# An antibody Fv against a helix-turn-helix domain from Pseudomonadota

Target (residues unprefixed): MNTIQASKLFESLSSPIRLAIFQQLTAAGSTGMIAGDLAKQLNLAPNNVSFHLKSLLHSGLVRVVQEGRHMRYFAELDLMMALTHFLTQNCCSQTGESCQ

Starting Fv (heavy chain H: and light chain L:, each numbered sequentially): VH: QVQLVQSGAEVKKPGSSVKVSCKASGGGFGSYDFSWVRQAPGQGLEWMGWIYTVIDWTNYAQKFQGRVIITADESSNTAYMELNSLKSEDTAVYYCAKVGSSIEREGGKPVRVDKDIWGQGTMVTVSS VL: DIVLTQTPLSLPVSLGDQASISCRSSQSLLYSDGYTYLHWYLQKPGQSPKLLIYKVSKRDSGVPDRFSGSGSGTDFTLKISRVEAEDLGVYFCSQYKPFYGQTFGAGTKLELK

Here is the predicted structure of the unmutated complex.
């Protein structure tokens, strides 16, 4: 992962609403959530949630799968872990000590 | 339901390059990655590299680093693998694979399931 | 690089036999999410490899229940309770997690005696 790729992911998470949506989806894990439940949980208008979900989908941090009449959304946890690793892989390289 | 269709067989000379295409068609949501795996005649499977198309992120096996270039065209849902400086040892069937996501029920609860689907393979023969 | 060692490399059987294939990893395949990313593929003659078992023990859709996977950490086993003609081919174990690399075992050829 390089700086350009990582910056695209951070830009998508720079909104408090998108960060809150992402955190709800990480907590839901492999079950995911439908947009209506996200709106209810976050006390947001449904079209406001849908707007922010489109941004998260475009960044690749969120994935959508069709479930009958609904769309179910999931956090891409492995991508988030890769982003975290990118941020921390060099944090103590100058000292020669591990970052724990 | 999702299908991967690869470009046709190729015959190449040593020192040249080959570019194999892999087009995804059919239903499938949330898949953003392609992998390339090769198999020399009578040999096992060898992972070459991977692309996450949404952010144009590639990862290559050490053996192929510097010789392989994996790209994708998101608008046509097509991935490409280019292998440079071909040698006779590069004679193999080249497969693409793509991860697809679906929802399955476990005790009535929805669960995301990620599985790969493989293309038909492309034979590349390197001979003088 | 993670090395996967399969044994045996050739497994002659009669139809109806139980078959067992071992895969050993050079390092743990357990990730911090609590899952173990070891998978099994079957390649029949003239075909692409097809997913059989994912995450150690989960059968892909349409895979008969005579196939079972087990193991943890570095040691894994694929079992076929009663071999049928359609089960013949080469079995590969693989370690794979999205956004990381992938490796394969050398393969185990399941063939008739």
């Amino acid at each position: 992962m390089n700086t350009i790729q990582a910056s695209k992911l951070f830009e998508s998470l720079s909104s408090p609403i998108r960060l809150a949506i992402f955190q709800q989806l990480t907590a839901a894990g492999s079950t995911g959530m439908i947009a209506g439940d996200l709106a209810k949980q976050l006390n947001l208008a449904p079209n406001n949630v849908s707007f922010h979900l489109k941004s998260l989908l475009h960044s690749g941090l969120v994935r959508v799968v069709q479930e009958g009449r609904h769309m179910r959304y999931f956090a891409e946890l492995d991508l988030m872990m890769a982003l975290t690793h990118f941020l921390t892989q060099n944090c103590c390289s100058q000292t020669g000590e591990s970052c724990q | 339901q999702v299908q991967l269709v690869q470009s046709g067989a190729e015959v190449k000379k040593p020192g040249s390059s080959v570019k194999v295409s892999c087009k995804a068609s059919g239903g499938g949501f949330g898949s953003y990655d392609f992998s390339w795996v090769r198999q020399a005649p009578g040999q096992g499977l060898e992972w070459m590299g991977w692309i996450y198309t949404v952010i144009d992120w590639t990862n290559y096996a050490q053996k192929f680093q510097g010789r392989v270039i994996i790209t994708a065209d998101e608008s046509s849902n097509t991935a490409y693998m280019e292998l440079n400086s071909l040698k006779s040892e590069d004679t193999a069937v080249y497969y693409c694979a793509k991860v697809g996501s679906s929802i399955e029920r476990e005790g009535g609860k929805p669960v995301r399931v990620d599985k790969d689907i493989w293309g038909q393979g492309t034979m590349v023969t390197v001979s003088s | 690089d993670i090395v996967l060692t399969q044994t045996p490399l050739s497994l002659p059987v009669s139809l109806g036999d139980q078959a067992s294939i071992s895969c050993r990893s050079s390092q743990s395949l357990l990730y911090s999410d609590g899952y173990t990313y070891l998978h099994w593929y079957l390649q029949k003659p003239g075909q692409s490899p097809k997913l059989l078992i994912y995450k150690v023990s989960k059968r892909d859709s349409g895979v008969p229940d005579r196939f079972s996977g087990s193991g943890s950490g570095t040691d894994f086993t694929l079992k076929i309770s009663r071999v049928e003609a359609e089960d013949l081919g080469v079995y590969f174990c693989s370690q794979y997690k999205p956004f990381y690399g992938q490796t394969f075992g050398a393969g185990t050829k399941l063939e008739l005696k």

All structures and binding outcomes here were predicted by computation, and none was measured.

## The heavy-chain loops around Gly60

The first design made the replacements H:Phe29→Tyr and H:Val54→Pro, where the old side chains lay against Val64 and Ser59, respectively. Predicted affinity rose, and this became the running best. Both contacts survived, while H:Tyr29 added Met71, H:Pro54 added Gly60, and H:Tyr32 gained a hydrogen bond to the Leu57 backbone. Proline may have steadied its loop, although either replacement could have been responsible.

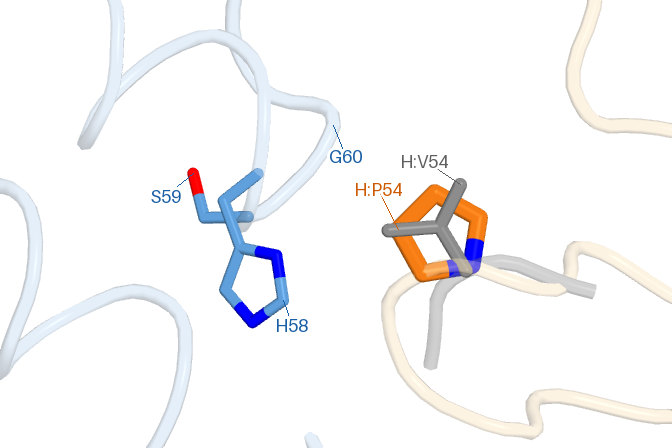
H:Val54→Pro, with the old side chain gray, the new one orange, and target residues His58, Ser59 and Gly60 blue. The close-ups each come from a single predicted structure, whose polar contacts are dashed; the text goes by what most predictions agree on, which may be fewer bonds.

The second design combined H:Gly30→Arg, H:Asp33→Gln, H:Ile55→Gln and L:Phe99→Val. The glycine had grazed Arg63, with which the aspartate formed a salt bridge. The isoleucine had covered Gln5, Lys8 and Leu9, and the phenylalanine Asp78 and Leu79. The modelled interface deteriorated sharply. The salt bridge vanished, H:Gln55 moved to His58 and Ser59, and L:Val99 to Ala82 and His85. Losing a charge and two bulky nonpolar groups together probably let the binder slip.

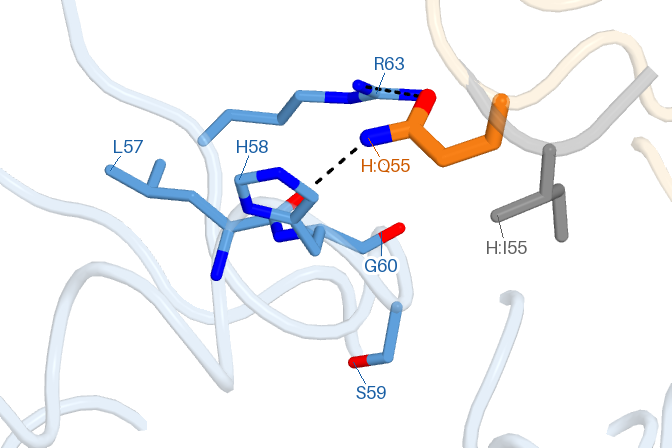
H:Ile55→Gln near His58 and Ser59, with the old binder superimposed on the new pose.

H:Pro54→His and H:Val111→His altered the proline on Ser59 and Gly60 and a valine that skimmed Ser30. Predicted affinity hardly moved, and neither was kept. H:His54 hydrogen-bonded to the backbones of Leu57 and His58, and H:His111 settled against Ser30. The loss of the H:Tyr32 hydrogen bond and the H:Asp33 salt bridge may have offset these gains.

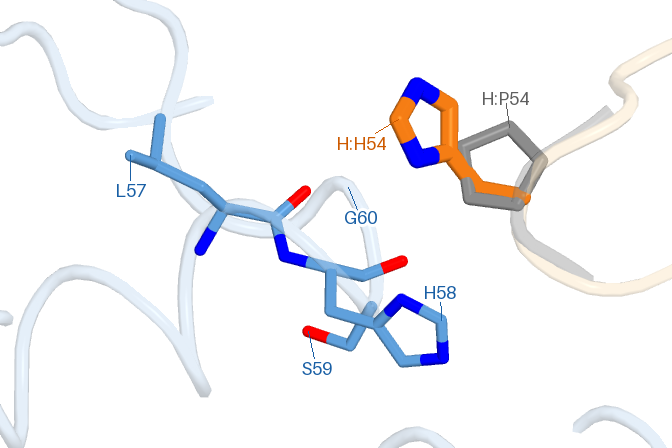
H:Pro54→His beside Leu57, His58, Ser59 and Gly60.

Next came H:Tyr52→His and H:Trp57→Phe. The tyrosine had hydrogen-bonded to the Gly60 backbone and leaned on Leu79, while the tryptophan spanned Met1, Gln5, Leu79 and Ala82. This design was predicted to bind more weakly. H:His52 found no lasting partner, and H:Phe57 held only Met1 and Ala82, suggesting that the smaller rings lacked the necessary reach.

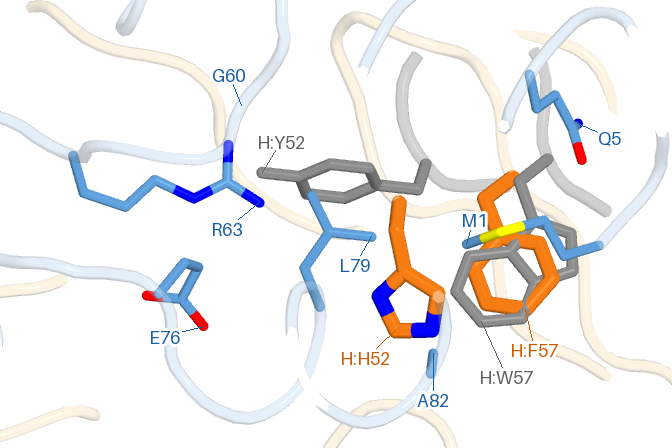
H:Trp57→Phe and H:Tyr52→His with Met1, Gln5, Gly60, Leu79 and Ala82.

The fifth design carried H:Tyr32→Arg, H:Tyr52→Leu, H:Val99→Ala and L:Lys97→Arg. The tyrosines had bonded to the backbones of Leu57 and Gly60, the valine had brushed Arg63, and the lysine had paired with Asp78. Predicted affinity fell steeply. H:Leu52 retained only Leu79, the alanine remained marginal, and both arginines scarcely reached the target. The combined loss of polar contacts was the likely cause, and conserving the charge at L:97 did not conserve its salt bridge.

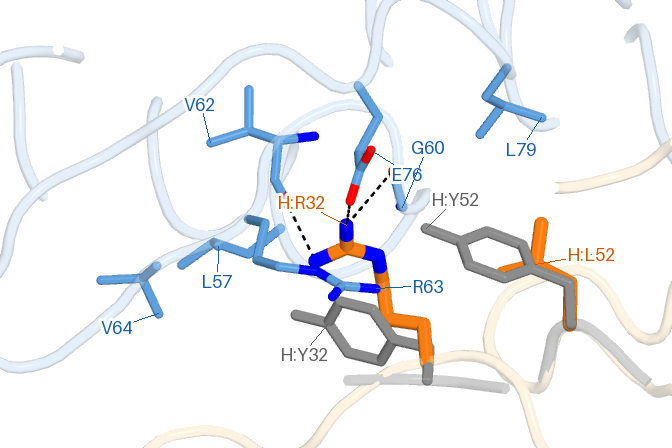
H:Tyr32→Arg and H:Tyr52→Leu with Leu57, Gly60 and Leu79.

## The target's strands and their surroundings

The sixth design introduced H:Ser31→Gly, H:Tyr32→Arg, H:Gly100→Arg and H:Ile103→Val. The old serine and glycine had made little or no contact, the tyrosine had bonded to Leu57, and the isoleucine had sat among Val65, Glu67, Arg72 and Phe74. The modelled interface improved, and all four replacements entered the running best. H:Arg32 preserved the backbone hydrogen bond, H:Val103 kept the same neighbours, and H:Gly31 and H:Arg100 stayed peripheral. L:Phe99 additionally reached Glu76, but such small changes did not clearly explain the gain.

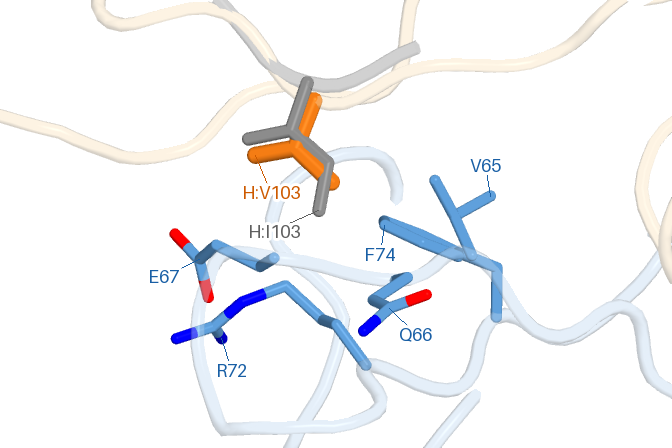
H:Ile103→Val among Val65, Glu67, Arg72 and Phe74.

H:Tyr29→Leu and H:Tyr52→Trp then exchanged one ring resting on Val64 and another on Gly60 and Leu79. By the model, the result was less likely to bind. Leucine still met Val64, and tryptophan extended its packing to Glu76 but made no hydrogen bond to Gly60. Extra surface apparently could not substitute for the tyrosine hydroxyl.

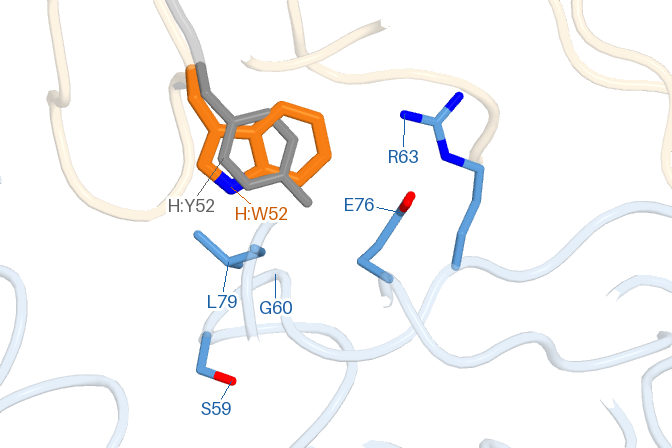
H:Tyr52→Trp beside Gly60, Glu76 and Leu79.

The eighth design paired H:Val99→Gly, at the fringe of Arg63, with H:Arg112→Leu. The binder's arginine had bonded backbone to backbone with Ser30, lain against Phe74 and the like-charged Arg63, and formed a salt bridge with Glu76. Predicted affinity stayed about level, so the running best stood. Leucine kept the backbone bond and the packing, and H:Asp114 replaced H:Asp33 as the partner of Arg63. Relief of charge repulsion may have balanced the lost bridge to Glu76.

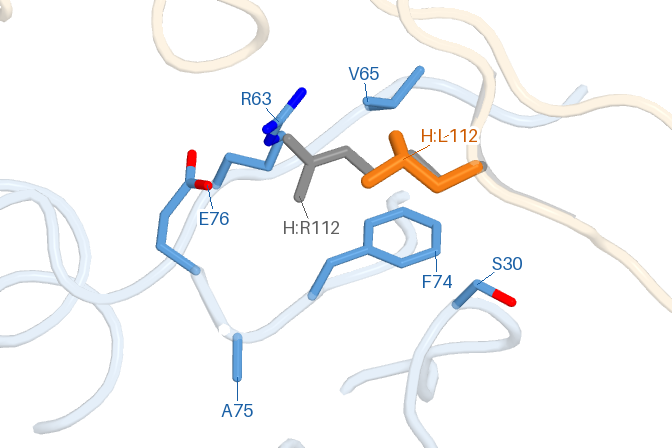
H:Arg112→Leu with Ser30, Arg63, Phe74 and Glu76.

H:Ser101→Asp and H:Val103→Lys placed charges where serine had hydrogen-bonded to Arg63 and valine had occupied the patch around Val65 and Phe74. The design was predicted to bind far more weakly. H:Asp101 made no stable contact, despite its charge complementing Arg63, and H:Lys103 merely grazed Gln66. The patch probably suited a branched nonpolar group better than a long charged one, though the two effects were not separated.

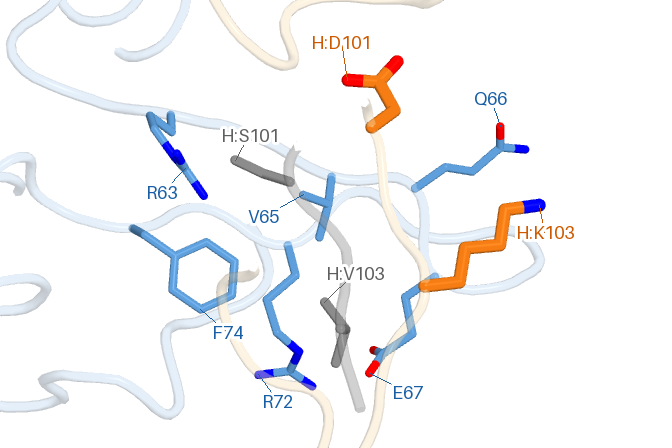
H:Val103→Lys and H:Ser101→Asp with Arg63, Val65, Gln66 and Phe74.

## The light chain at Asp78

The tenth design made H:Tyr52→Phe, H:Arg105→Lys, L:Pro98→Ala and L:Phe99→Trp. The tyrosine had bonded to Gly60, the arginine had paired with Glu67, the proline had skimmed Asp78, and the phenylalanine had covered Glu76, Asp78 and Leu79. Predicted affinity fell. H:Phe52 kept its packing without the hydrogen bond, H:Lys105 disengaged, L:Trp99 touched only Asp78, and L:Tyr100 lost its hydrogen bond to that residue. Any of these losses could have contributed.

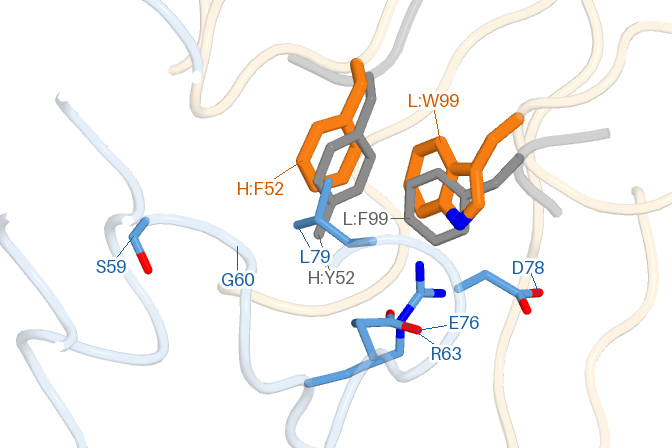
H:Tyr52→Phe and L:Phe99→Trp with Gly60, Glu76, Asp78 and Leu79.

With H:Arg32→Tyr and L:Lys97→Tyr, tyrosines replaced the partners of the Leu57 backbone and the Asp78 carboxylate. The modelled interface deteriorated. Both made only glancing contact, and L:Tyr100 again let go of Asp78. Since tyrosine at H:32 had served in an earlier running best, the lost salt bridge was a plausible cause, though the reversion may also have mattered.

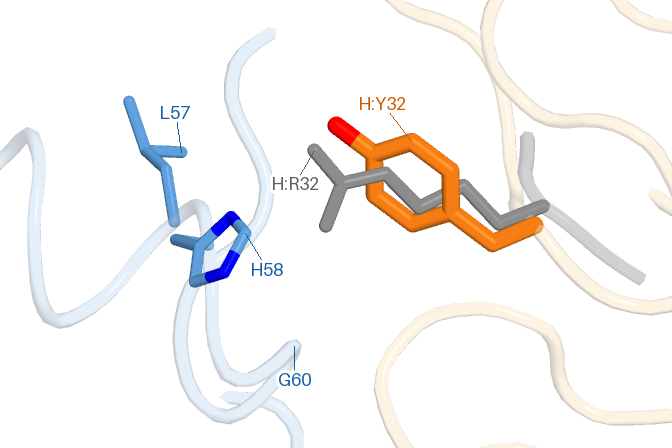
H:Arg32→Tyr near Leu57, His58 and Gly60.

## The Ser30 loop and the Leu79 surface

The twelfth design combined H:Pro54→His, H:Pro110→Ala, H:Arg112→Trp and L:Phe99→Leu. H:Pro54 had touched Gly60, H:Pro110 had held Thr31 and Arg72, the arginine had bonded to Ser30 and Glu76, and the phenylalanine had met Glu76, Asp78 and Leu79. Binding became much less likely, by the model. H:His54 and L:Leu99 maintained their packing, but H:Ala110 lost Thr31 and H:Trp112 lost both polar links. Release of the target's Ser30–Thr31 loop offered the likeliest explanation.

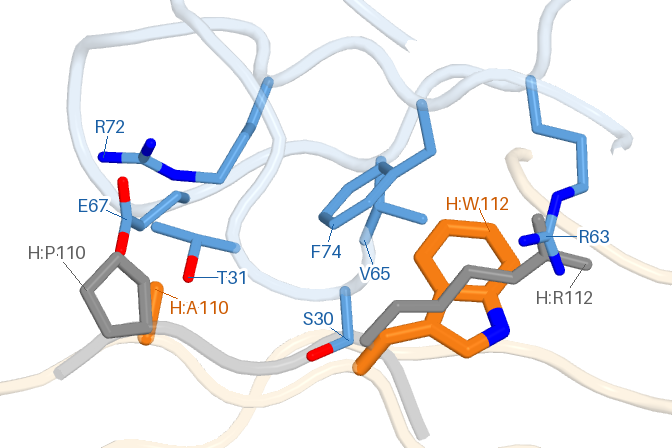
H:Arg112→Trp and H:Pro110→Ala with Ser30, Thr31, Arg63, Arg72 and Phe74.

H:Tyr52→Asn and H:Ser102→Ile changed the ring on Gly60 and Leu79 and a serine at the edge of Val65. A large fall in predicted affinity followed. Isoleucine remained marginal, whereas asparagine lost steady contact, and the L:Tyr100 hydrogen bond to Asp78 disappeared. Asparagine can donate a hydrogen bond but was presumably too short to do so here.

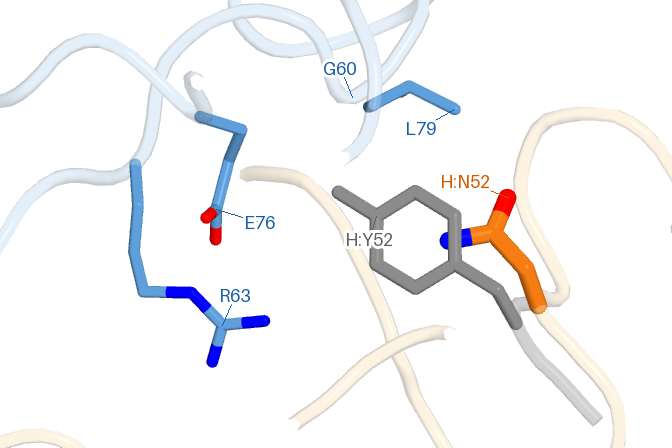
H:Tyr52→Asn with Gly60, Arg63, Glu76 and Leu79.

The fourteenth design joined H:Trp57→Phe, on Met1, Gln5, Leu79 and Ala82, with H:Val99→Tyr, where valine had brushed Arg63. It was predicted to bind more weakly. H:Tyr99 found no partner, and H:Phe57 kept only Met1 and Gln5. Once more phenylalanine covered just part of the surface, which pointed to a need for the broader indole.

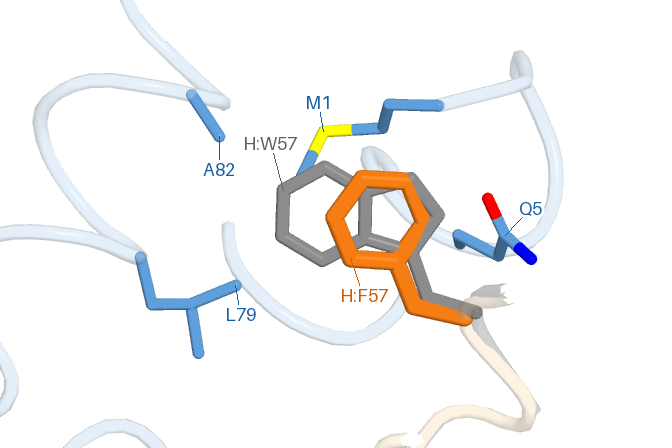
H:Trp57→Phe among Met1, Gln5, Leu79 and Ala82.

Next were H:Tyr29→Phe, H:Asp56→Thr, H:Val103→Ala and H:Arg112→Tyr. The old residues had engaged, respectively, Val64, Gln5, the Val65 patch, and the site spanning Ser30 and Glu76. The modelled interface deteriorated greatly. H:Thr56 and H:Tyr112 kept their backbone hydrogen bonds, but the Glu76 bridge disappeared, H:Phe29 left Val64, and H:Ala103 hardly reached Val65. Among several possible causes, alanine was probably too small for its patch.

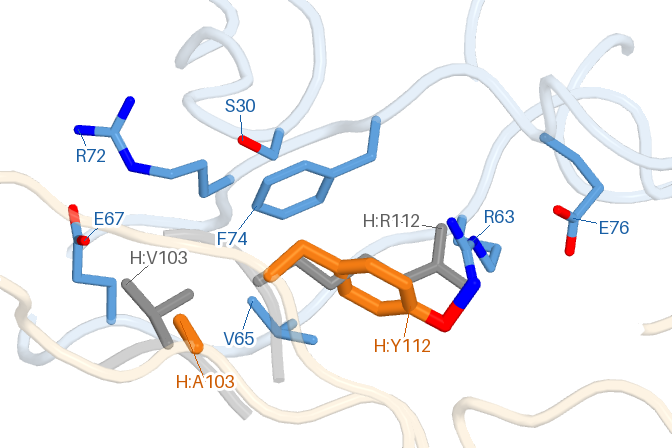
H:Arg112→Tyr and H:Val103→Ala with Ser30, Arg63, Val65, Phe74 and Glu76.

H:Ser102→His and L:Phe99→Leu replaced the serine bordering Val65 and the ring over Glu76, Asp78 and Leu79. Predicted affinity was essentially unchanged, and neither was adopted. Histidine stayed peripheral, while leucine gave up Glu76 but held Asp78 and Leu79, suggesting that this site did not require an aromatic ring.

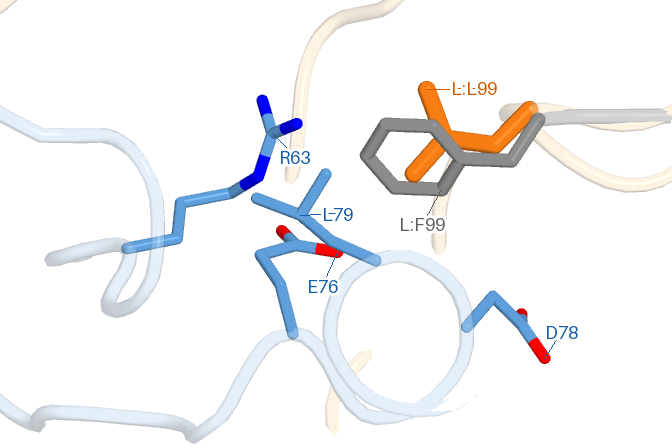
L:Phe99→Leu beside Glu76, Asp78 and Leu79.

## The whole interface

The sixth design was the best overall and was predicted to bind far more tightly than the start. It carried H:Phe29→Tyr, H:Ser31→Gly, H:Tyr32→Arg, H:Val54→Pro, H:Gly100→Arg and H:Ile103→Val.

Its sequence: VH: QVQLVQSGAEVKKPGSSVKVSCKASGGGYGGRDFSWVRQAPGQGLEWMGWIYTPIDWTNYAQKFQGRVIITADESSNTAYMELNSLKSEDTAVYYCAKVRSSVEREGGKPVRVDKDIWGQGTMVTVSS VL: DIVLTQTPLSLPVSLGDQASISCRSSQSLLYSDGYTYLHWYLQKPGQSPKLLIYKVSKRDSGVPDRFSGSGSGTDFTLKISRVEAEDLGVYFCSQYKPFYGQTFGAGTKLELK

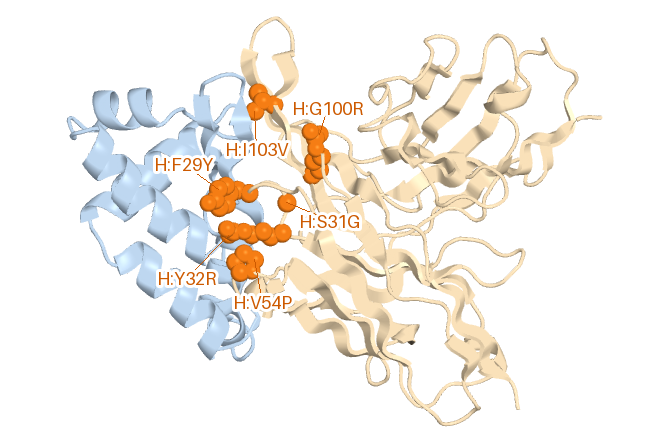
The final complex, with the target pale blue, the binder pale orange, and side chains that differ from the start as orange spheres.

Because replacements always came in groups, the preference at each position remained an inference. The predictions most consistently favored tyrosine at H:52, combining packing against Leu79 with a hydrogen bond to the Gly60 backbone. Every design with histidine, leucine, tryptophan, phenylalanine or asparagine there lost ground. They also favored tryptophan at H:57 across the target's helices, valine or isoleucine at H:103 on its strands, and lysine at L:97 opposite Asp78. Ser30 and Thr31 appeared best held by proline at H:110 with arginine or leucine at H:112.

The model tolerated proline or histidine at H:54 and phenylalanine or leucine at L:99. It disfavored designs that shrank H:Trp57, made H:Ile55 polar, put a tiny or charged side chain at H:103, or gave up the salt bridge to Asp78.